Interviewer: The target is a bacterial 2Fe-2S iron-sulfur cluster binding domain protein.

Target sequence: MPTMTFIMKDGTPKVVDAPNGLSVMEIAQKHDIEQIEGACGGSLACATCHVYVHPDWWDKVLPDTGDVSMEEEDMLDLAFDLQKTSRLSCQIMMRDELDGLVVALPGSNPAWS

Starting binder sequence: PSEEERRLARARALIEREARELGMSFKAFFDGNQPHYEEEIERQMRRHGLSGRIIEEILRQFKRYWNELGDPRAIAIVKRLIARALQ

The two are predicted to dock like this:
Amino acid sequence: MPTMTFIMKDGTPKVVDAPNGLSVMEIAQKHDIEQIEGACGGSLACATCHVYVHPDWWDKVLPDTGDVSMEEEDMLDLAFDLQKTSRLSCQIMMRDELDGLVVALPGSNPAWS
Amino acid sequence: PSEEERRLARARALIEREARELGMSFKAFFDGNQPHYEEEIERQMRRHGLSGRIIEEILRQFKRYWNELGDPRAIAIVKRLIARALQ
Repeated sequence: MPTMTFIMKDGTPKVVDAPNGLSVMEIAQKHDIEQIEGACGGSLACATCHVYVHPDWWDKVLPDTGDVSMEEEDMLDLAFDLQKTSRLSCQIMMRDELDGLVVALPGSNPAWS
Repeated sequence: PSEEERRLARARALIEREARELGMSFKAFFDGNQPHYEEEIERQMRRHGLSGRIIEEILRQFKRYWNELGDPRAIAIVKRLIARALQ
């Protein structure tokens, strides 16, 4: 069972079980991370599933094309406090290569920012 | 049209596409996102140390623009209001 870490808005790490095939948004919802409530279920209509990705994981969470899609970028424009490491968590699908993934919730001040 | 207007039009088109695929009207689908944006707006303002009075006013304006415009323009306007409040 892969695991991942959410850096909560107070800086506290929350380590959770992260089943393969779920998006990071779905994993957050499963573990009652209220800040990531995403009503759209991964359909790119949910800028409120915004997270910061730890820089060590950035290349691994990119789509196969090597870049964040234009559609995701357009929806990220609706997110607040956008950063270079910003992604929509609904677009990151958990897989074994992402075991140990670290993301931070907007409102946190992660060490890498 | 401005670059901002083009980006808002693309975001609206994405939302319209997703609503259509779910068999919903744009209005019904878009309104379902309002609570998530309200929560994020408040969270961002508190993180940056804005006073409760300013937070209440910006949230009131967000709700008004959302009801009047019913599209991504309401979000864009509020992002500018927050940016001004942080100057």

All structures and outcomes here are computed predictions, not experimental measurements.

What does H36Y do in the binder's second helix?

Designer: It scores far below the starting design, our parent. H36 hydrogen-bonds to target E37 and rests against E37 and T48. The tyrosine variant cannot be placed reliably, perhaps because the larger ring does not fit.

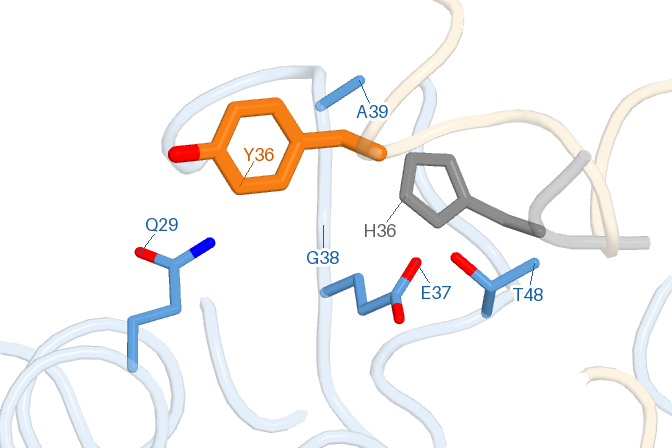
H36Y near target E37, A39 and T48, with the old side chain gray, the new one orange and target residues blue. These views use one predicted model apiece and draw its polar contacts as dashes; only those that persist from model to model count as bonds in the text.

Interviewer: What about R10N+N33F+Y37N?

Designer: Predicted binding is greatly reduced. In the parent, R10 in helix 1 forms a salt bridge with target D74. In helix 2, N33 grazes target A39, A45 and C46, and Y37 lies against target A47 and T48. The candidate has no dependable pose, and no single edit can be blamed.

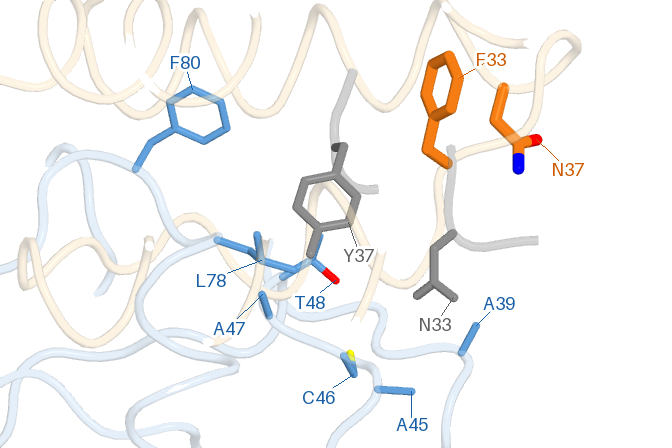
Y37N and N33F beside target A39, A45, C46, A47 and T48.

Interviewer: And R7E in helix 1?

Designer: It is inferior by the score. R7 forms a salt bridge with target D77. The new pose is uncertain, but glutamate would face that aspartate with a like charge, probably replacing attraction with repulsion.

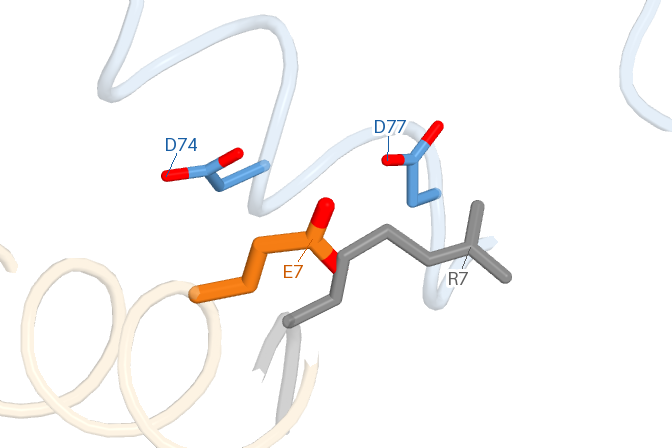
R7E with target D74 and D77.

Interviewer: How does R10N+L14A+R47N fare?

Designer: It scores far below the parent. The edits remove the arginines that pair with target D74 and D81, and shorten a helix 1 leucine lying against target E71 and M75. Both charge and nonpolar contact may matter, but their effects cannot be separated, and no clear binding mode emerges.

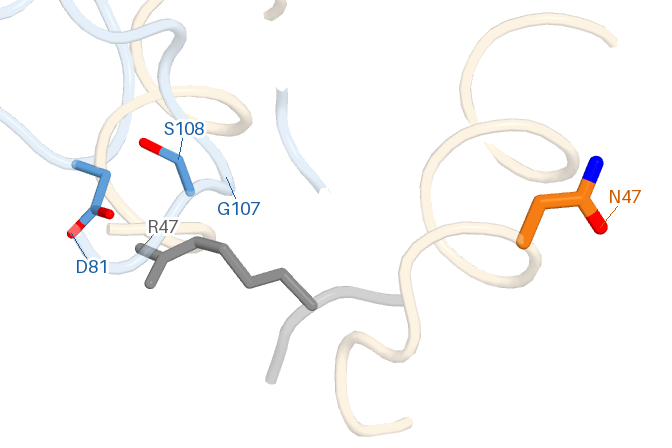
R47N near target D81, G107 and S108.

Interviewer: What happens with F29M+I41P+Q44N, all in helix 2?

Designer: Predicted binding is sharply reduced. Binder F29 touches target A45, while binder I41 and Q44 meet target F80, the glutamine also reaching D81. The new contacts are uncertain. Proline could disrupt the helix, though this candidate does not isolate it.

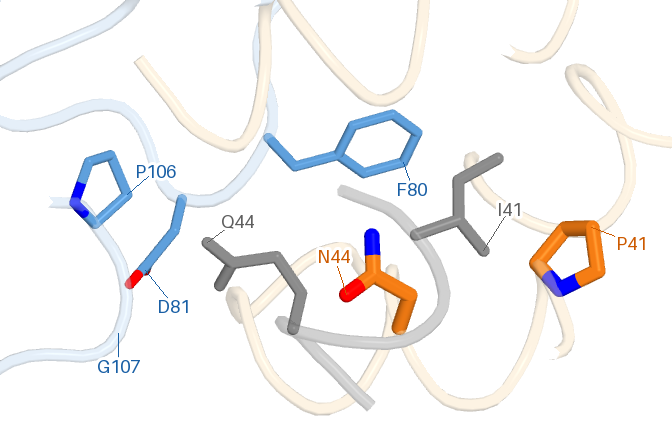
Q44N and I41P beside target F80 and D81.

Interviewer: And E40M, in the same helix?

Designer: It scores far above the parent and replaces it. E40 touches only target F80, whereas methionine also reaches A47 and T48. A flexible, nonpolar chain plausibly suits this largely hydrophobic patch better than a carboxylate. Elsewhere, binder R10, R43 and R47 gain packing against target M70, G107 and D81, respectively.

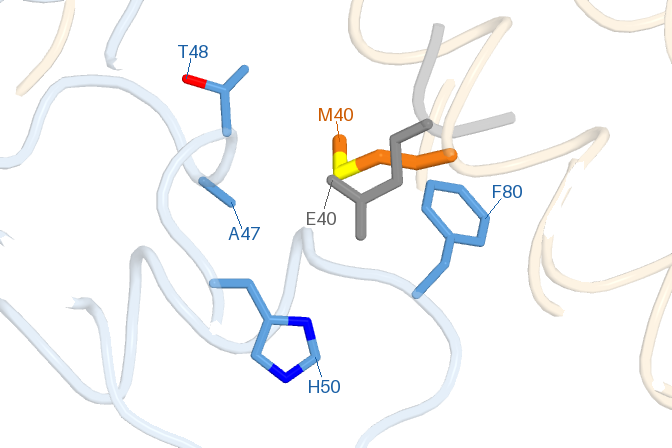
E40M among target A47, T48, H50 and F80.

Interviewer: What does L14I+F29I+Q44R give?

Designer: A candidate far inferior by the score, with no trustworthy placement. In the parent, L14 meets target E71 and M75, F29 meets target C40 and A45, and Q44 meets target F80 and D81. Beta-branched isoleucines or a longer arginine might upset that fit, but the cause is unresolved.

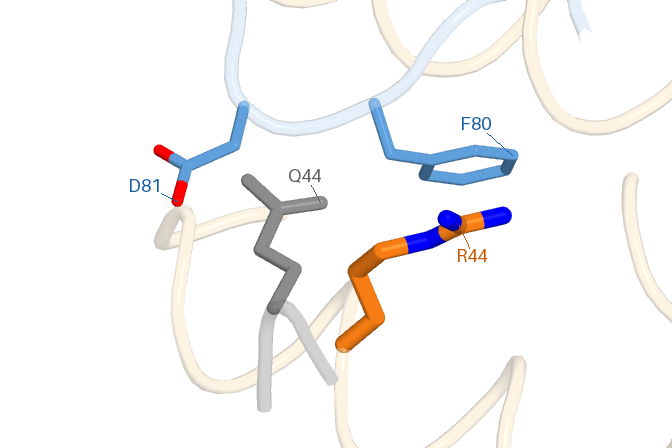
Q44R with target F80 and D81.

Interviewer: How about I15W in helix 1?

Designer: Predicted binding is greatly reduced. I15 nestles against target A45 and M75. Tryptophan is also hydrophobic but may be too bulky for that space, although the prediction is too uncertain to show its contacts.

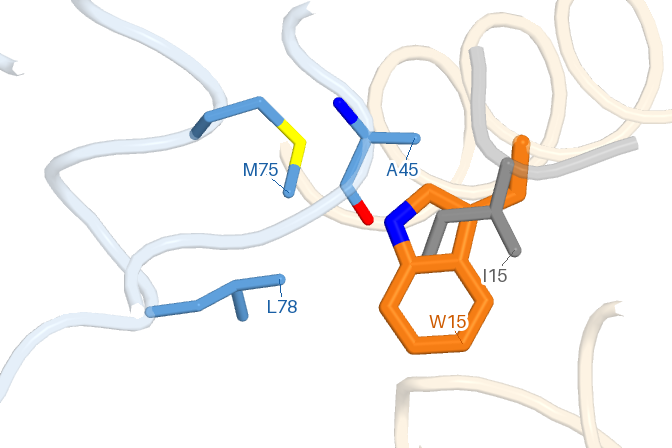
I15W near target A45, M75 and L78.

Interviewer: And Y37L?

Designer: It scores far below the parent, where Y37 hydrogen-bonds to the backbone of target A47 and leans on L78. Leucine has neither the hydroxyl nor the ring, which may be why the candidate finds no convincing pose.

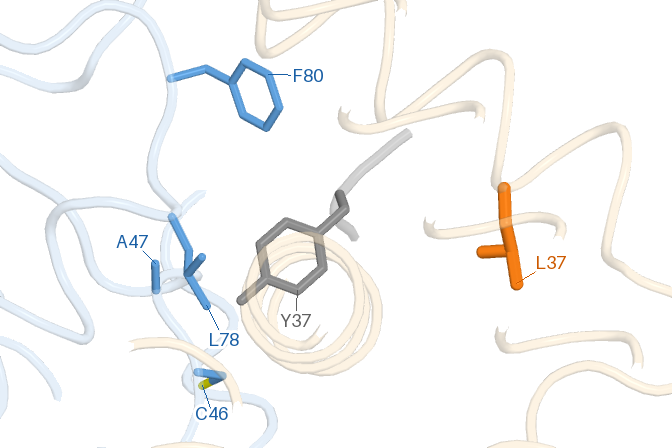
Y37L beside target A47, L78 and F80.

Interviewer: What does R7V do?

Designer: It is far inferior by the score, and its placement is unreliable. Like glutamate, valine cannot keep the salt bridge to target D77, suggesting that losing the positive charge is costly even without repulsion.

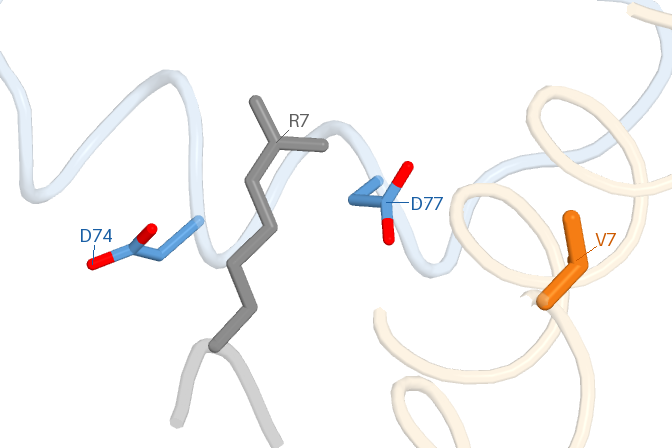
R7V with target D74 and D77.

Interviewer: What about I41A in helix 2?

Designer: Predicted binding is improved, and I41A joins E40M in the parent. Alanine keeps isoleucine's contact with target F80, and binder F62 in helix 3 now reaches that ring too. The smaller side chain may let the ring settle between the helices.

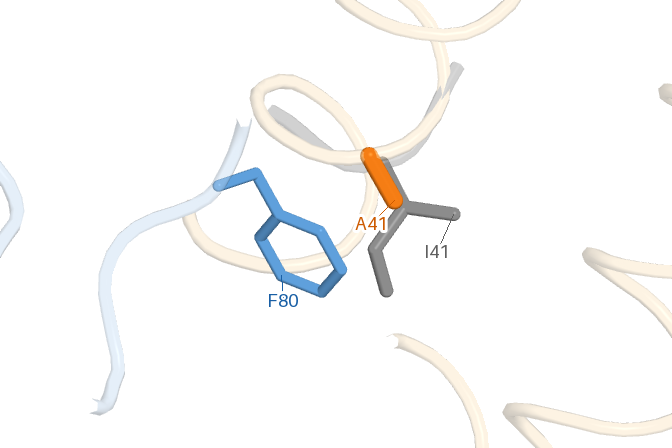
I41A beside target F80.

Interviewer: And A11L in helix 1?

Designer: It scores below the parent. A11 touches target L78, and leucine adds D74 and M75. Binder R7 also gains packing against target D74, but binder R10 loses it, and binder I15 loses target A45 and M75. The larger residue seems to make contacts at its neighbours' expense.

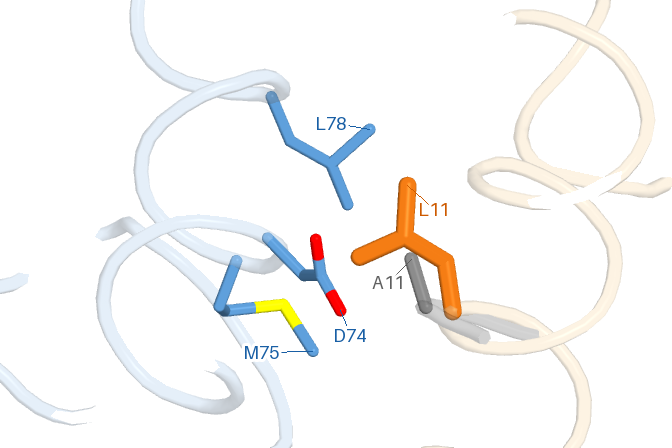
A11L among target D74, M75 and L78.

Interviewer: How does Y37M compare?

Designer: Predicted binding is strongly reduced, with no well-defined complex. Methionine might reach target L78 as tyrosine does, but cannot replace its hydrogen bond to the A47 backbone. Together with Y37L, this suggests that hydrophobicity alone is not enough here.

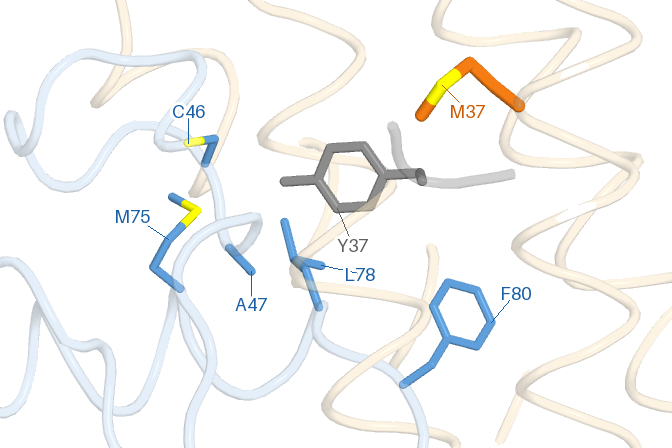
Y37M near target A47, M75, L78 and F80.

Interviewer: What happens with N33Q in helix 2?

Designer: It is superior by the score and becomes the parent. N33 only brushes the target loop at A39, A45 and C46. Glutamine sits against A39 and C46 and hydrogen-bonds to the A45 backbone, so its extra methylene apparently brings the amide within reach. Binder Y37 also gains contact with target T48 and F80.

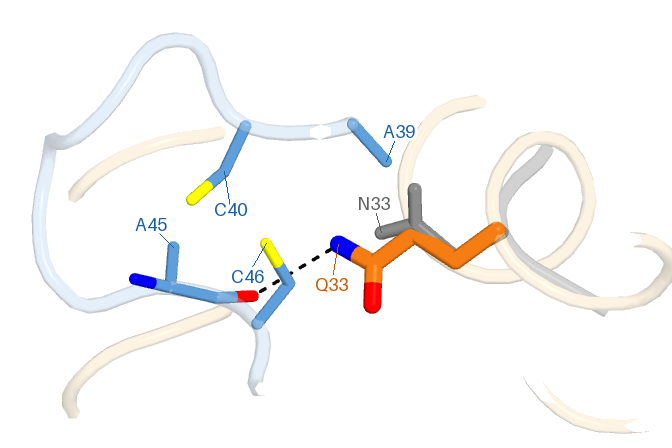
N33Q with target A39, C40, A45 and C46.

Interviewer: And G32M+H36A+M40A, along that helix?

Designer: Predicted binding is essentially unchanged, so the parent stays. G32 has no steady contact, and methionine merely skims target A39. A36 keeps target E37 and T48 but loses A39. A40 keeps target F80 but loses A47, T48 and A79. Elsewhere, binder R47 gains target N109, binder R43 leaves the like-charged target K9, and binder K79 loses a hydrogen bond to the backbone of target D77. Gains and losses may cancel, but the contacts do not settle why M40 is dispensable here.

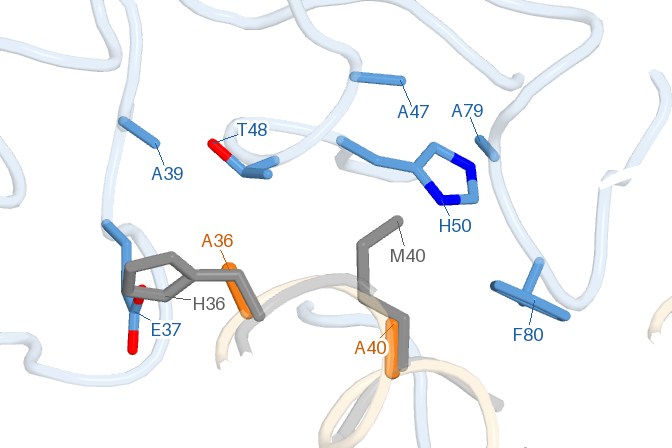
M40A and H36A near target E37, A47, T48 and F80.

Interviewer: What does H36A do alone?

Designer: It scores about level with the parent and is not kept. Alanine again gives up target A39 while retaining E37 and T48. Histidine thus seems unnecessary, which fits bulk being the trouble with H36Y.

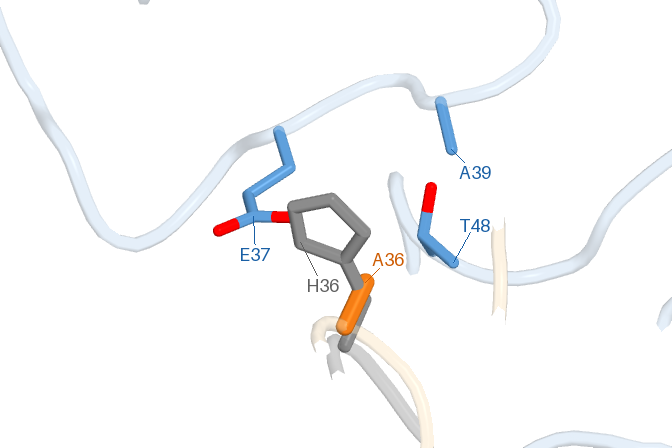
H36A beside target E37, A39 and T48.

Interviewer: And E39R, also in helix 2?

Designer: Predicted binding is about unchanged, and the parent remains. E39 has no consistent partner, while arginine forms a salt bridge with target E37. The charges match, but the contacts do not explain why this brings no gain.

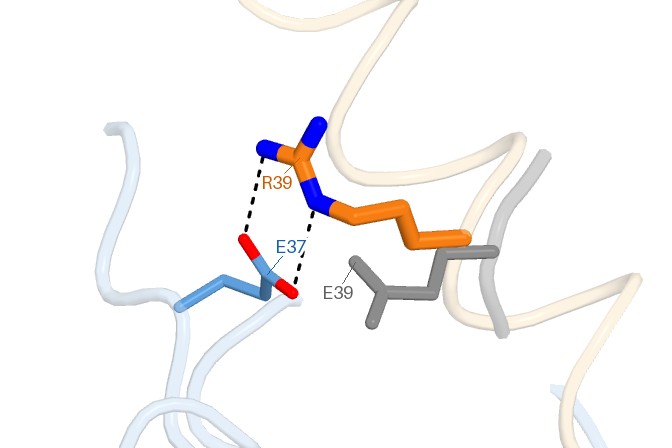
E39R with target E37.

Interviewer: How about H36A+E39R+R47S?

Designer: It scores above the parent, and all three edits are kept. A36 retains target E37 and T48, and R39 pairs with target E37. Further along helix 2, R47 has a salt bridge to target D81, hydrogen bonds to Y52 and the S108 backbone, and contact with G107. Serine keeps only G107, and binder H48 also loses its hydrogen bond to target D81. Since the other edits are neutral singly, R47S or the combination is probably responsible, though the lost contacts do not explain the improvement.

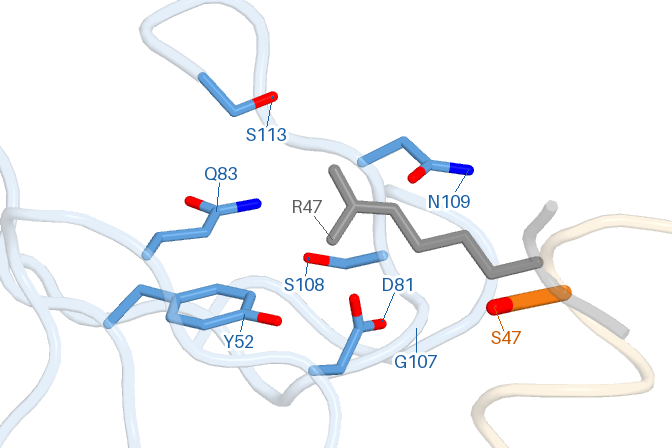
R47S near target Y52, D81, G107 and S108.

Interviewer: Which design is best overall?

Designer: That candidate, which carries N33Q+H36A+E39R+E40M+I41A+R47S. It scores far above the start, and its interface is predicted with confidence.

Final sequence: PSEEERRLARARALIEREARELGMSFKAFFDGQQPAYERMAERQMRSHGLSGRIIEEILRQFKRYWNELGDPRAIAIVKRLIARALQ

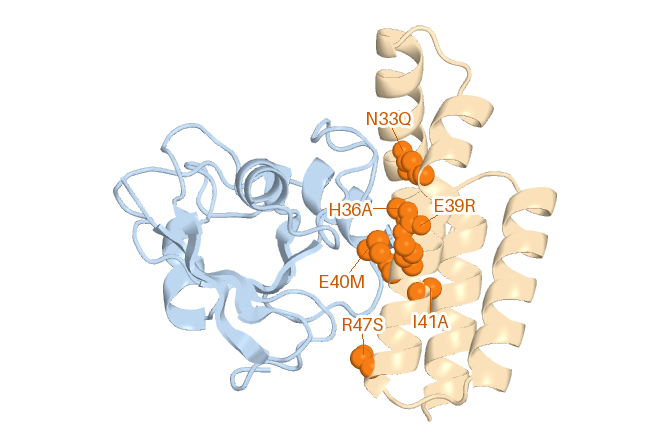
The final complex, with the target pale blue, the binder pale orange and side chains that differ from the start as orange spheres.

Interviewer: What does this target want from a binder?

Designer: The predictions favor a largely nonpolar cradle for target F80, formed by binder Y37, M40, A41, Q44, F62, I75, V78, K79 and I82. Within it, they prefer alanine to isoleucine at 41 and methionine to glutamate at 40, although alanine at 40 is tolerated in one combination.

They also favor side chains that hydrogen-bond to the target's loop backbone: glutamine at 33 for target A45 and tyrosine at 37 for target A47. Along the target's acidic helix, they favor arginine at binder position 7, facing target D77. Binder R10, L14, F29 and Q44 seem worth keeping, though they change only in combined edits. Alanine at 36, arginine at 39 and serine at 47 are favored as a set.

The predictions disfavor extra bulk at binder positions 11, 15 and 36, leucine or methionine at 37, and loss of the positive charge at 7. An added contact does not by itself improve predicted binding, particularly if neighbouring residues lose theirs.